Student: What is the starting design, and how does it sit on the target?

Tutor: It is an antibody Fv against an acyltransferase from Muribaculum intestinale. All structures and binding outcomes here come from computation, not experiment.

Student: Here are the sequences.

Target: MYKKYLFMKYAECGENLSIGQGANISIEKESSIKIGNNCDILGMLIAKCGSKITIGNYTTIRGNSVIGSAEGITIGNHVIISNNVHIYDNNNHPTPPMND

Starting design: VH: DVQLQESGPSLVKPSQTLSLTCSVTGDLSGPNIQSWIRKFPGNRLEYMGFVLNDGDTSYNPSLKSRISITRDTSKNQYYLDLNSVTTEDTATYYCANRNLEYWGQGTLVTVSA VL: DIVLTQSPATLSVTPGNSVSLSCRASQSVSDDLHWYQQKSHESPRLLIKYADTLMSGIPSRFSGSGSGTDFTLSINSVETEDFGMYFCQQDKTLPLTFGGGTKLEIK

Structure prediction before any mutation:
Amino acid sequence: MYKKYLFMKYAECGENLSIGQGANISIEKESSIKIGNNCDILGMLIAKCGSKITIGNYTTIRGNSVIGSAEGITIGNHVIISNNVHIYDNNNHPTPPMND
Amino acid sequence: DVQLQESGPSLVKPSQTLSLTCSVTGDLSGPNIQSWIRKFPGNRLEYMGFVLNDGDTSYNPSLKSRISITRDTSKNQYYLDLNSVTTEDTATYYCANRNLEYWGQGTLVTVSA
Amino acid sequence: DIVLTQSPATLSVTPGNSVSLSCRASQSVSDDLHWYQQKSHESPRLLIKYADTLMSGIPSRFSGSGSGTDFTLSINSVETEDFGMYFCQQDKTLPLTFGGGTKLEIK
């Protein structure tokens, strides 16, 4: 409950969202995160520096994975991101975030 | 934009269940946190609880399981049930959407013998 | 529960003057502090989210500042339409809580 509330408080979320207990979200002021319908999020989303993270419909982010953005990241529909995958959009700041 | 309207009885007797409906119209495509808030005489606001777009709920512990928030997605309606009311439950009741960005007009419910 | 203490309880001001309203939290709420205006016979209206982000359509004479436990709502050059109740609200910790309010009234 608290994790799903946290995601829905900070991000624009579609319907049928599943949030795992190990998931987390971090948004700096002026950044944004949008998650489509029928998504399953067990990893961490981090938006910094006014960036936007967009996740399409029917997309799964498996456990211990991190999507960290400082410029902007778009993940399409019907995407499965395996466990322990770390995706960053900048080459100067590999990651400030925590691992779960 | 989103519009919300509360409806229900304005008078409820002690020990009965207070039941209200929130009807929601407009742009329903964004995040859906549907909340109930009440304002007591004397301008004190109390957050009562919410229901998420998948039906999960969270309630203020001060209401001690007297509260139930439910929804009918086919009608875009959200319901508040507060059981075993006392005169201390007299308040104006509001529903709100999207992290308390949109509010209904509010409806005064008086609990009196 | 997080207690939000607003001061002063009542603030009398002549239109054209500027005012500041205080909200103090019993423990840190980071930036998860929001400000609402409620005029007589109206519903609350969200003015500022996350301490300092002005909502669309809200006049620029409104501004917010602070983080942690001490927050301020400022109104530069109060207009007659600004009189009413002002509430702070936190959503850092469940249950969500509101402050007791500050009444802004004409002097």

Tutor: Numbering is sequential along each chain. H: and L: mark the binder's heavy and light chains, and unprefixed residues are the target's. The Fv sits on the target's N-terminal helix and the following loop. H:Ile33, H:Phe50 and H:Leu52 cover a patch formed by Met1, Lys4, Tyr5 and Met8. H:Asp54 and H:Asp56 form salt bridges with Lys4, as L:Asp32 and L:Asp91 do with Lys9. Each variant is compared with the parent, the best design so far.

Student: Do H:F50Y and H:N53L reduce how well the binder holds the target?

Tutor: Yes, the predicted hold is reduced. In the parent, H:Phe50 rests against Met1 and Tyr5, and H:Asn53 hydrogen-bonds to the Gly14 backbone. Leucine's side chain cannot make that bond, but the variant has no reliable pose, so the cause is uncertain.

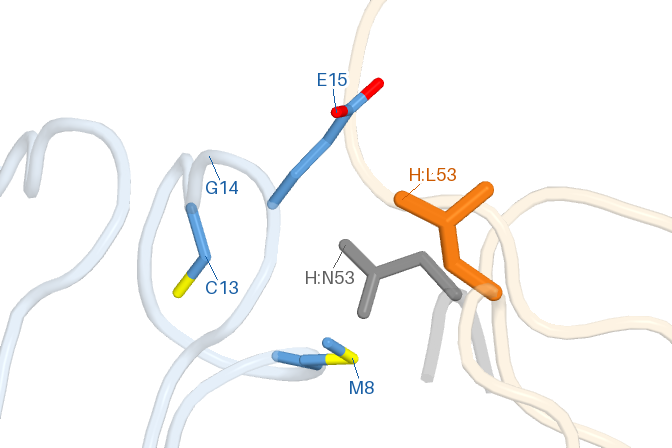
H:N53L near Met8, Cys13, Gly14 and Glu15, with the old side chain gray, the new one orange and target residues blue. In every panel, a dashed line is a polar contact in that particular model; some don't hold up in repeat predictions, and the text doesn't count them.

Student: Would H:F50I with L:D32I compromise the hold?

Tutor: Yes, it is expected to, and the placement is again unclear. The pair removes the ring beside Tyr5 and the carboxylate that bonds to Lys9 and Tyr10. Either loss could matter.

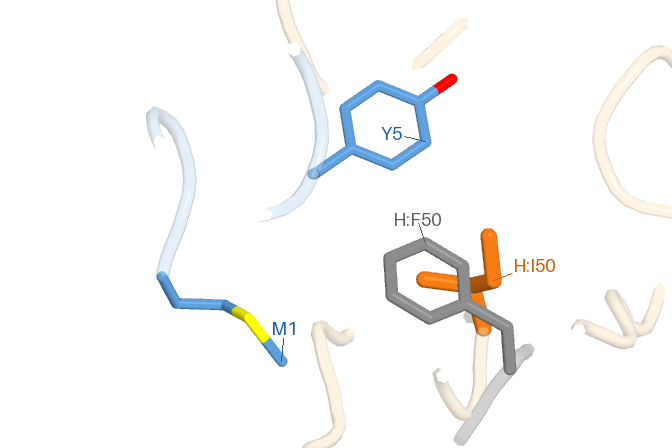
H:F50I beside Met1 and Tyr5.

Student: After H:L52N and H:S58I, does binding go down?

Tutor: Yes, predicted binding drops sharply, with no dependable pose. H:Ser58 has no stable contact, whereas H:Leu52 touches Met1, Lys4 and Met8. A polar amide may suit that greasy surface poorly.

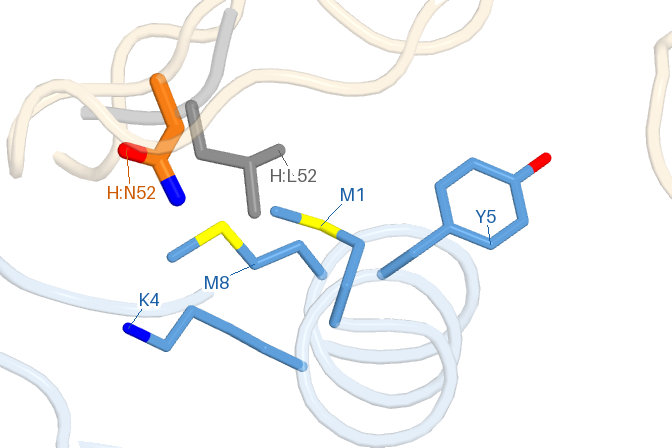
H:L52N, laid onto the parent's pose, near Met1, Lys4, Tyr5 and Met8.

Student: Do L:D32N and L:D91A loosen the hold?

Tutor: No, the modelled hold becomes firmer, and this becomes the parent. Both salt bridges to Lys9 go, but L:Asn32 hydrogen-bonds to it, and the L:Ala91 backbone bonds to Tyr5 and Lys9. H:Gly30 gains a bond to Glu12 and H:Pro31 meets Tyr10 and Ala11, while H:Asn53 releases Gly14. Lys9 apparently does not need so much negative charge around it.

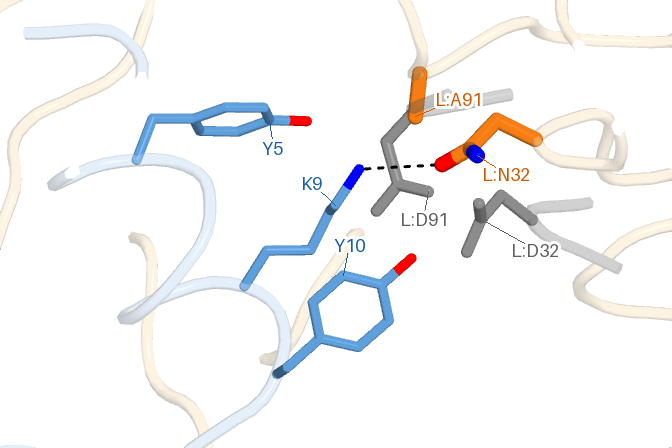
L:D91A and L:D32N with Tyr5, Lys9 and Tyr10.

Student: Would H:L52E with H:D54Y weaken the grip?

Tutor: Yes, severely, according to the prediction, which finds no trustworthy pose. A charge replaces the leucine against Lys4 and Met8, and Lys4 loses an acidic partner. Both plausibly hurt.

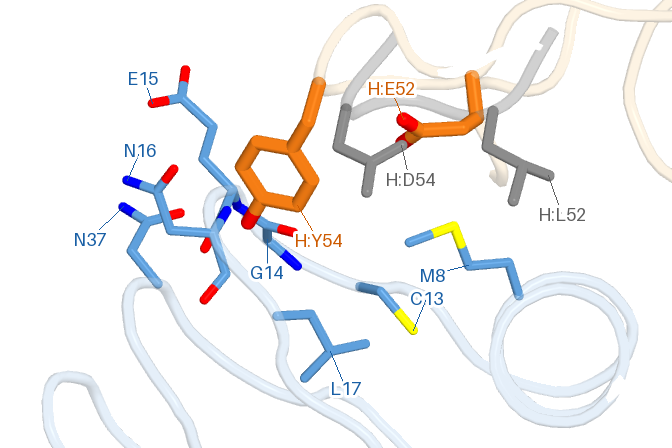
H:D54Y and H:L52E, laid onto the parent's pose, with Met8, Cys13 through Leu17, and Asn37.

Student: With H:P31Q and L:A91D, does binding fall?

Tutor: No, computed binding rises, and both mutations carry forward. L:Asp91 restores its salt bridge to Lys9. H:Gln31 gives up proline's contacts with Lys9 through Ala11, and H:Gly30 releases Glu12, but H:Asn32 now bonds to the backbone of Met8 and Ala11. The gain could come from the restored charge, the resettled heavy-chain loop, or both.

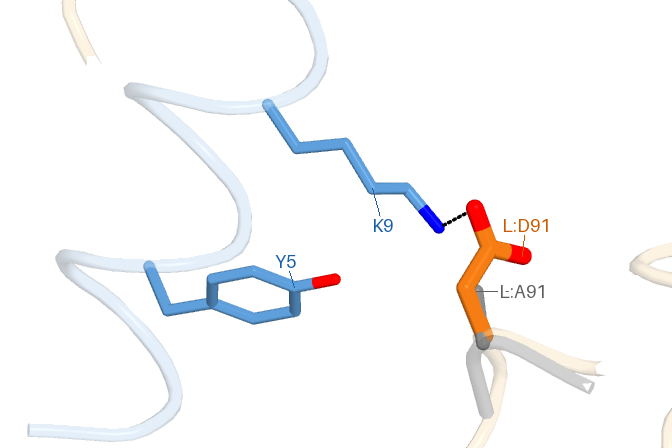
L:A91D beside Tyr5 and Lys9.

Student: Do H:I33L and H:L52P reduce the hold?

Tutor: Yes, the predicted hold is greatly reduced, and no convincing pose emerges. H:Ile33 lies against Tyr5, Met8 and Lys9 in the parent, with H:Leu52 also on Met8. Both replacements are nonpolar, so shape probably matters, and proline may also distort the backbone.

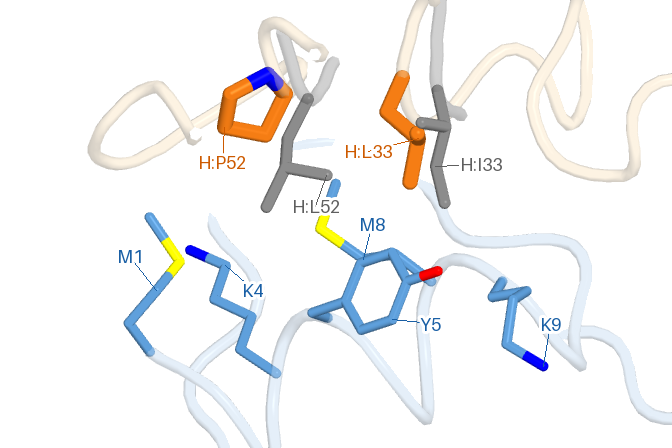
H:I33L and H:L52P with Met1, Lys4, Tyr5, Met8 and Lys9.

Student: Would H:N53Y alone compromise it?

Tutor: Yes, a weaker hold is expected. Asparagine touches Met8 and bonds to the Cys13 backbone, while tyrosine instead reaches Glu15 and bonds there. That trade, even with H:Leu52 gaining Tyr5, seems not to repay the loss.

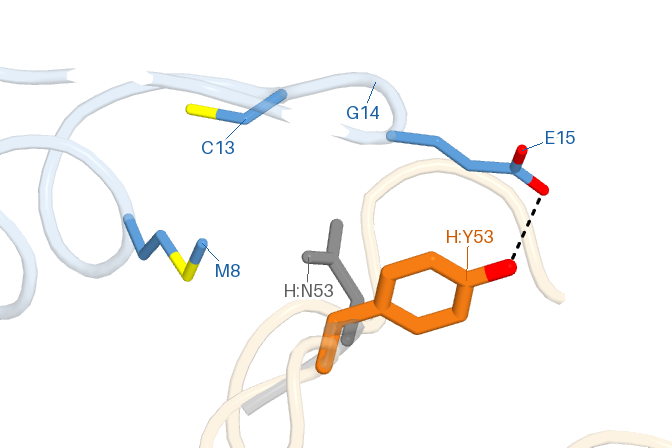
H:N53Y near Met8, Cys13, Gly14 and Glu15.

Student: After H:N53Y together with H:R98M, does binding go down?

Tutor: Yes, it falls steeply in the model, leaving the pose unresolved. The parent's H:Arg98 lies along Lys9 and bonds to its backbone, which methionine's side chain cannot do. Since H:N53Y alone costs less, the arginine probably contributes.

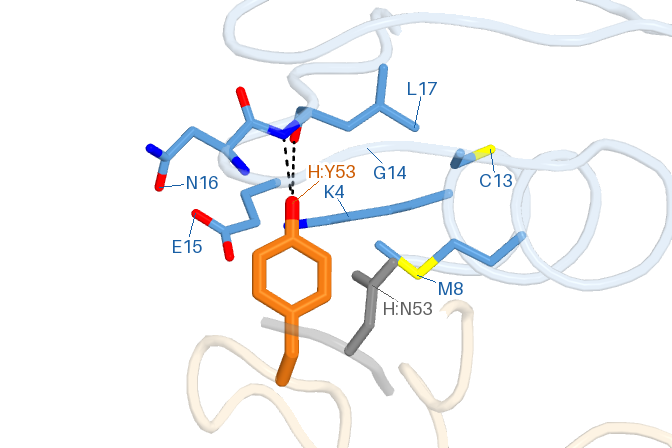
H:N53Y with Lys4, Met8 and Cys13 through Leu17.

Student: Does H:N32Y loosen the hold?

Tutor: Yes, the computed hold loosens. Asparagine bonds to the backbone of Met8, Ala11 and Cys13. Tyrosine touches Met8, Glu12 and Cys13 but keeps only the Cys13 bond. H:Asn53 also loses Cys13, and H:Arg98 shifts from Lys9 to Met8 and Ala11. A small amide seems to fit this exposed backbone better.

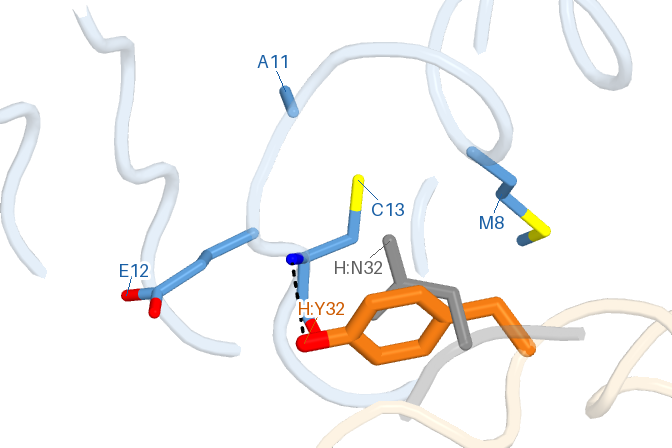
H:N32Y with Met8, Ala11, Glu12 and Cys13.

Student: Would H:S29P with L:L96Y compromise the grip?

Tutor: Unlikely; the predicted grip stays about the same, so the parent stands. Either residue at H:29 only grazes Glu12. L:Tyr96 packs and bonds with Tyr5, which leucine just brushes, and H:Arg71 pairs with Glu15. However, H:Leu52 and H:Asp56 lose Lys4, and L:Lys92 loses Tyr2, so gains and losses may cancel.

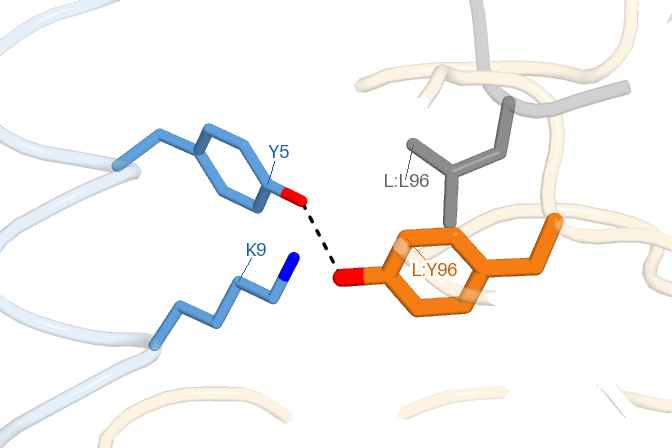
L:L96Y beside Tyr5 and Lys9.

Student: With H:N53V and H:T57I, does binding decline?

Tutor: Yes, modelled binding declines. H:57 hardly reaches Met1 either way. H:Val53 still touches Met8 but loses the Cys13 backbone bond, again suggesting that this bond matters.

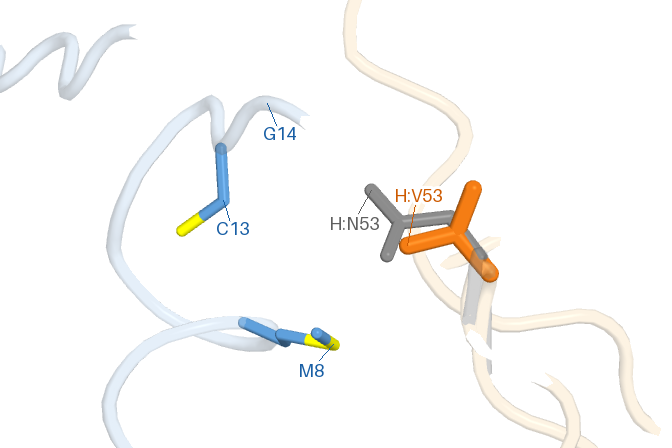
H:N53V near Met8, Cys13 and Gly14.

Student: Do H:D56S and H:R98T reduce the hold?

Tutor: Yes, it is predicted to weaken. H:Ser56 gives up the Lys4 salt bridge, and H:Thr98 touches Lys9 without bonding to its backbone. H:Asn32 and H:Asn53 also let go of Cys13. The shorter side chains may lack the needed charge or reach, though their effects cannot be separated.

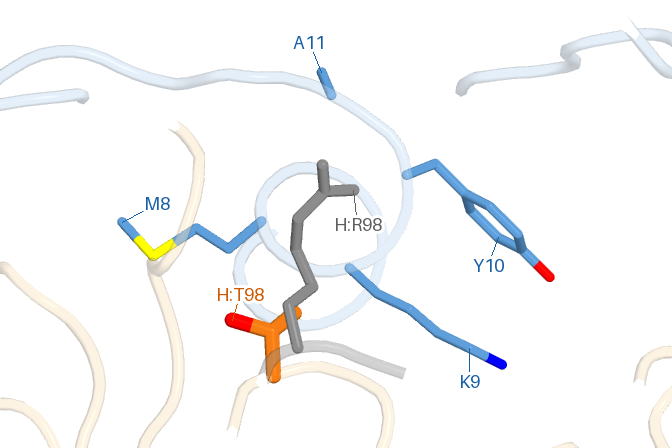
H:R98T with Met8, Lys9, Tyr10 and Ala11.

Student: Would L:K92L compromise the hold?

Tutor: Unlikely; the hold is expected to tighten, making this the parent. Both residues bond to Tyr2 through their own backbone. L:Tyr50 gains a bond to Lys9, and the L:Asp91 backbone switches from Lys9 to Tyr5. Leucine's own contacts do not explain the gain, though removing a positive charge near a lysine-rich helix may help.

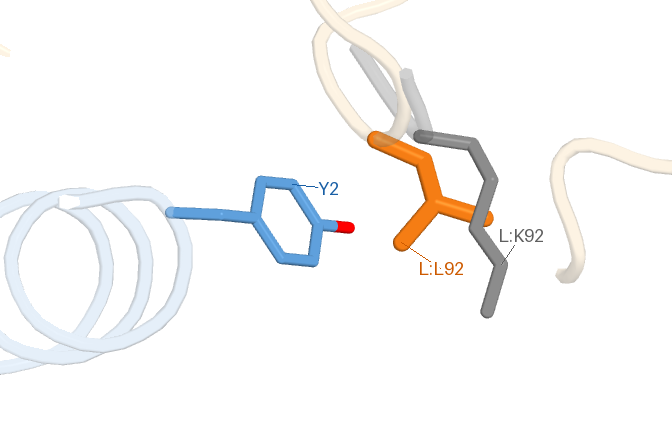
L:K92L beside Tyr2.

Student: After H:I33F and H:L52F, does binding go down?

Tutor: Yes, it goes down in the prediction. H:Phe52 adds Met1 and Tyr5 to leucine's contacts, but H:Phe33 loses Lys9. H:Arg98 no longer lies along Lys9, H:Asn99 loses its backbone bond there, and H:Asn53 leaves Met8. The bulkier rings may displace their neighbors.

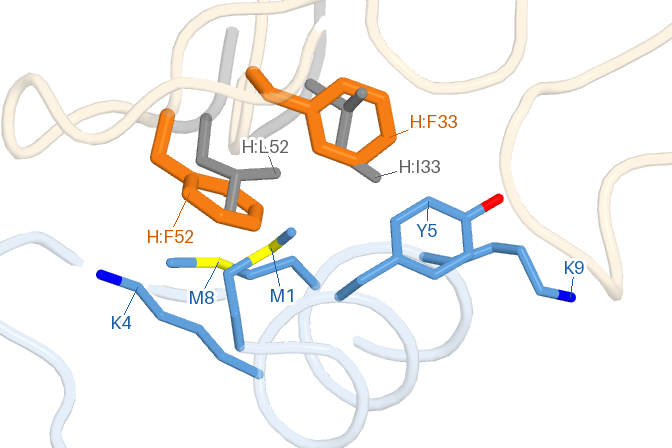
H:L52F and H:I33F with Met1, Lys4, Tyr5, Met8 and Lys9.

Student: Do H:N32F and H:D54R weaken the hold?

Tutor: Yes, the computed hold is far weaker, with no credible pose. Phenylalanine lacks asparagine's amide for bonding to the target's backbone, and arginine puts a positive charge where aspartate pairs with Lys4. Either could be responsible.

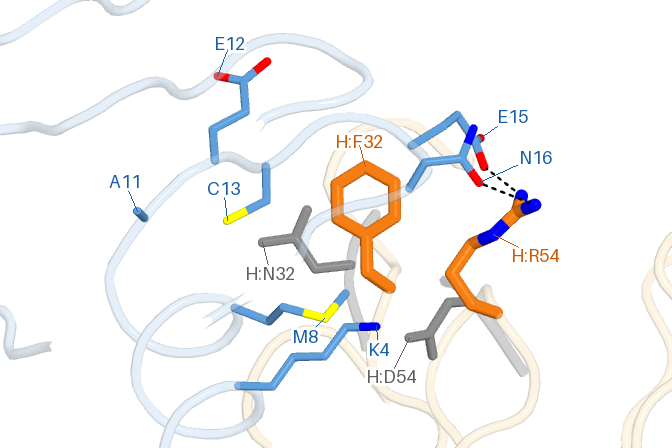
H:N32F and H:D54R with Lys4, Met8, Ala11 through Cys13, Glu15 and Asn16.

Student: Which design is best overall?

Tutor: The one carrying H:P31Q, L:D32N and L:K92L, with L:Asp91 back as it began. Its interface is confidently modelled, and its predicted binding is far better than the starting design's.

Final design: VH: DVQLQESGPSLVKPSQTLSLTCSVTGDLSGQNIQSWIRKFPGNRLEYMGFVLNDGDTSYNPSLKSRISITRDTSKNQYYLDLNSVTTEDTATYYCANRNLEYWGQGTLVTVSA VL: DIVLTQSPATLSVTPGNSVSLSCRASQSVSDNLHWYQQKSHESPRLLIKYADTLMSGIPSRFSGSGSGTDFTLSINSVETEDFGMYFCQQDLTLPLTFGGGTKLEIK

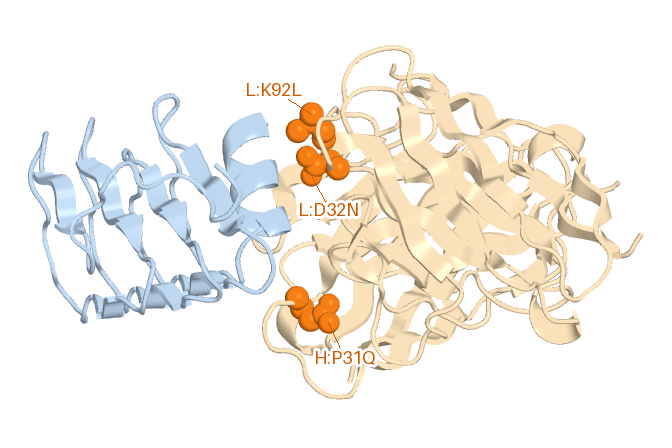
The whole final complex, with the target pale blue, the binder pale orange and side chains that differ from the start as orange spheres.

Student: So what does this target want from a binder?

Tutor: The predictions favor a fitted nonpolar surface over Tyr5 and Met8, built from H:Ile33, H:Phe50 and H:Leu52, although these were only changed in paired mutations. They favor small amides at H:32 and H:53 for the backbone from Met8 to Gly14, and acids at H:54 and H:56 for Lys4. Around Lys9 they favor L:Asp91, a neutral L:Asn32, L:Tyr50 and backbone bonds from H:Arg98 and H:Asn99, with leucine rather than lysine at L:92.

They argue against aromatic or greasy replacements for the heavy-chain amides, polar residues or extra bulk in the nonpolar patch, and positive charge facing the lysines. New contacts seem to help little when they cost existing backbone hydrogen bonds.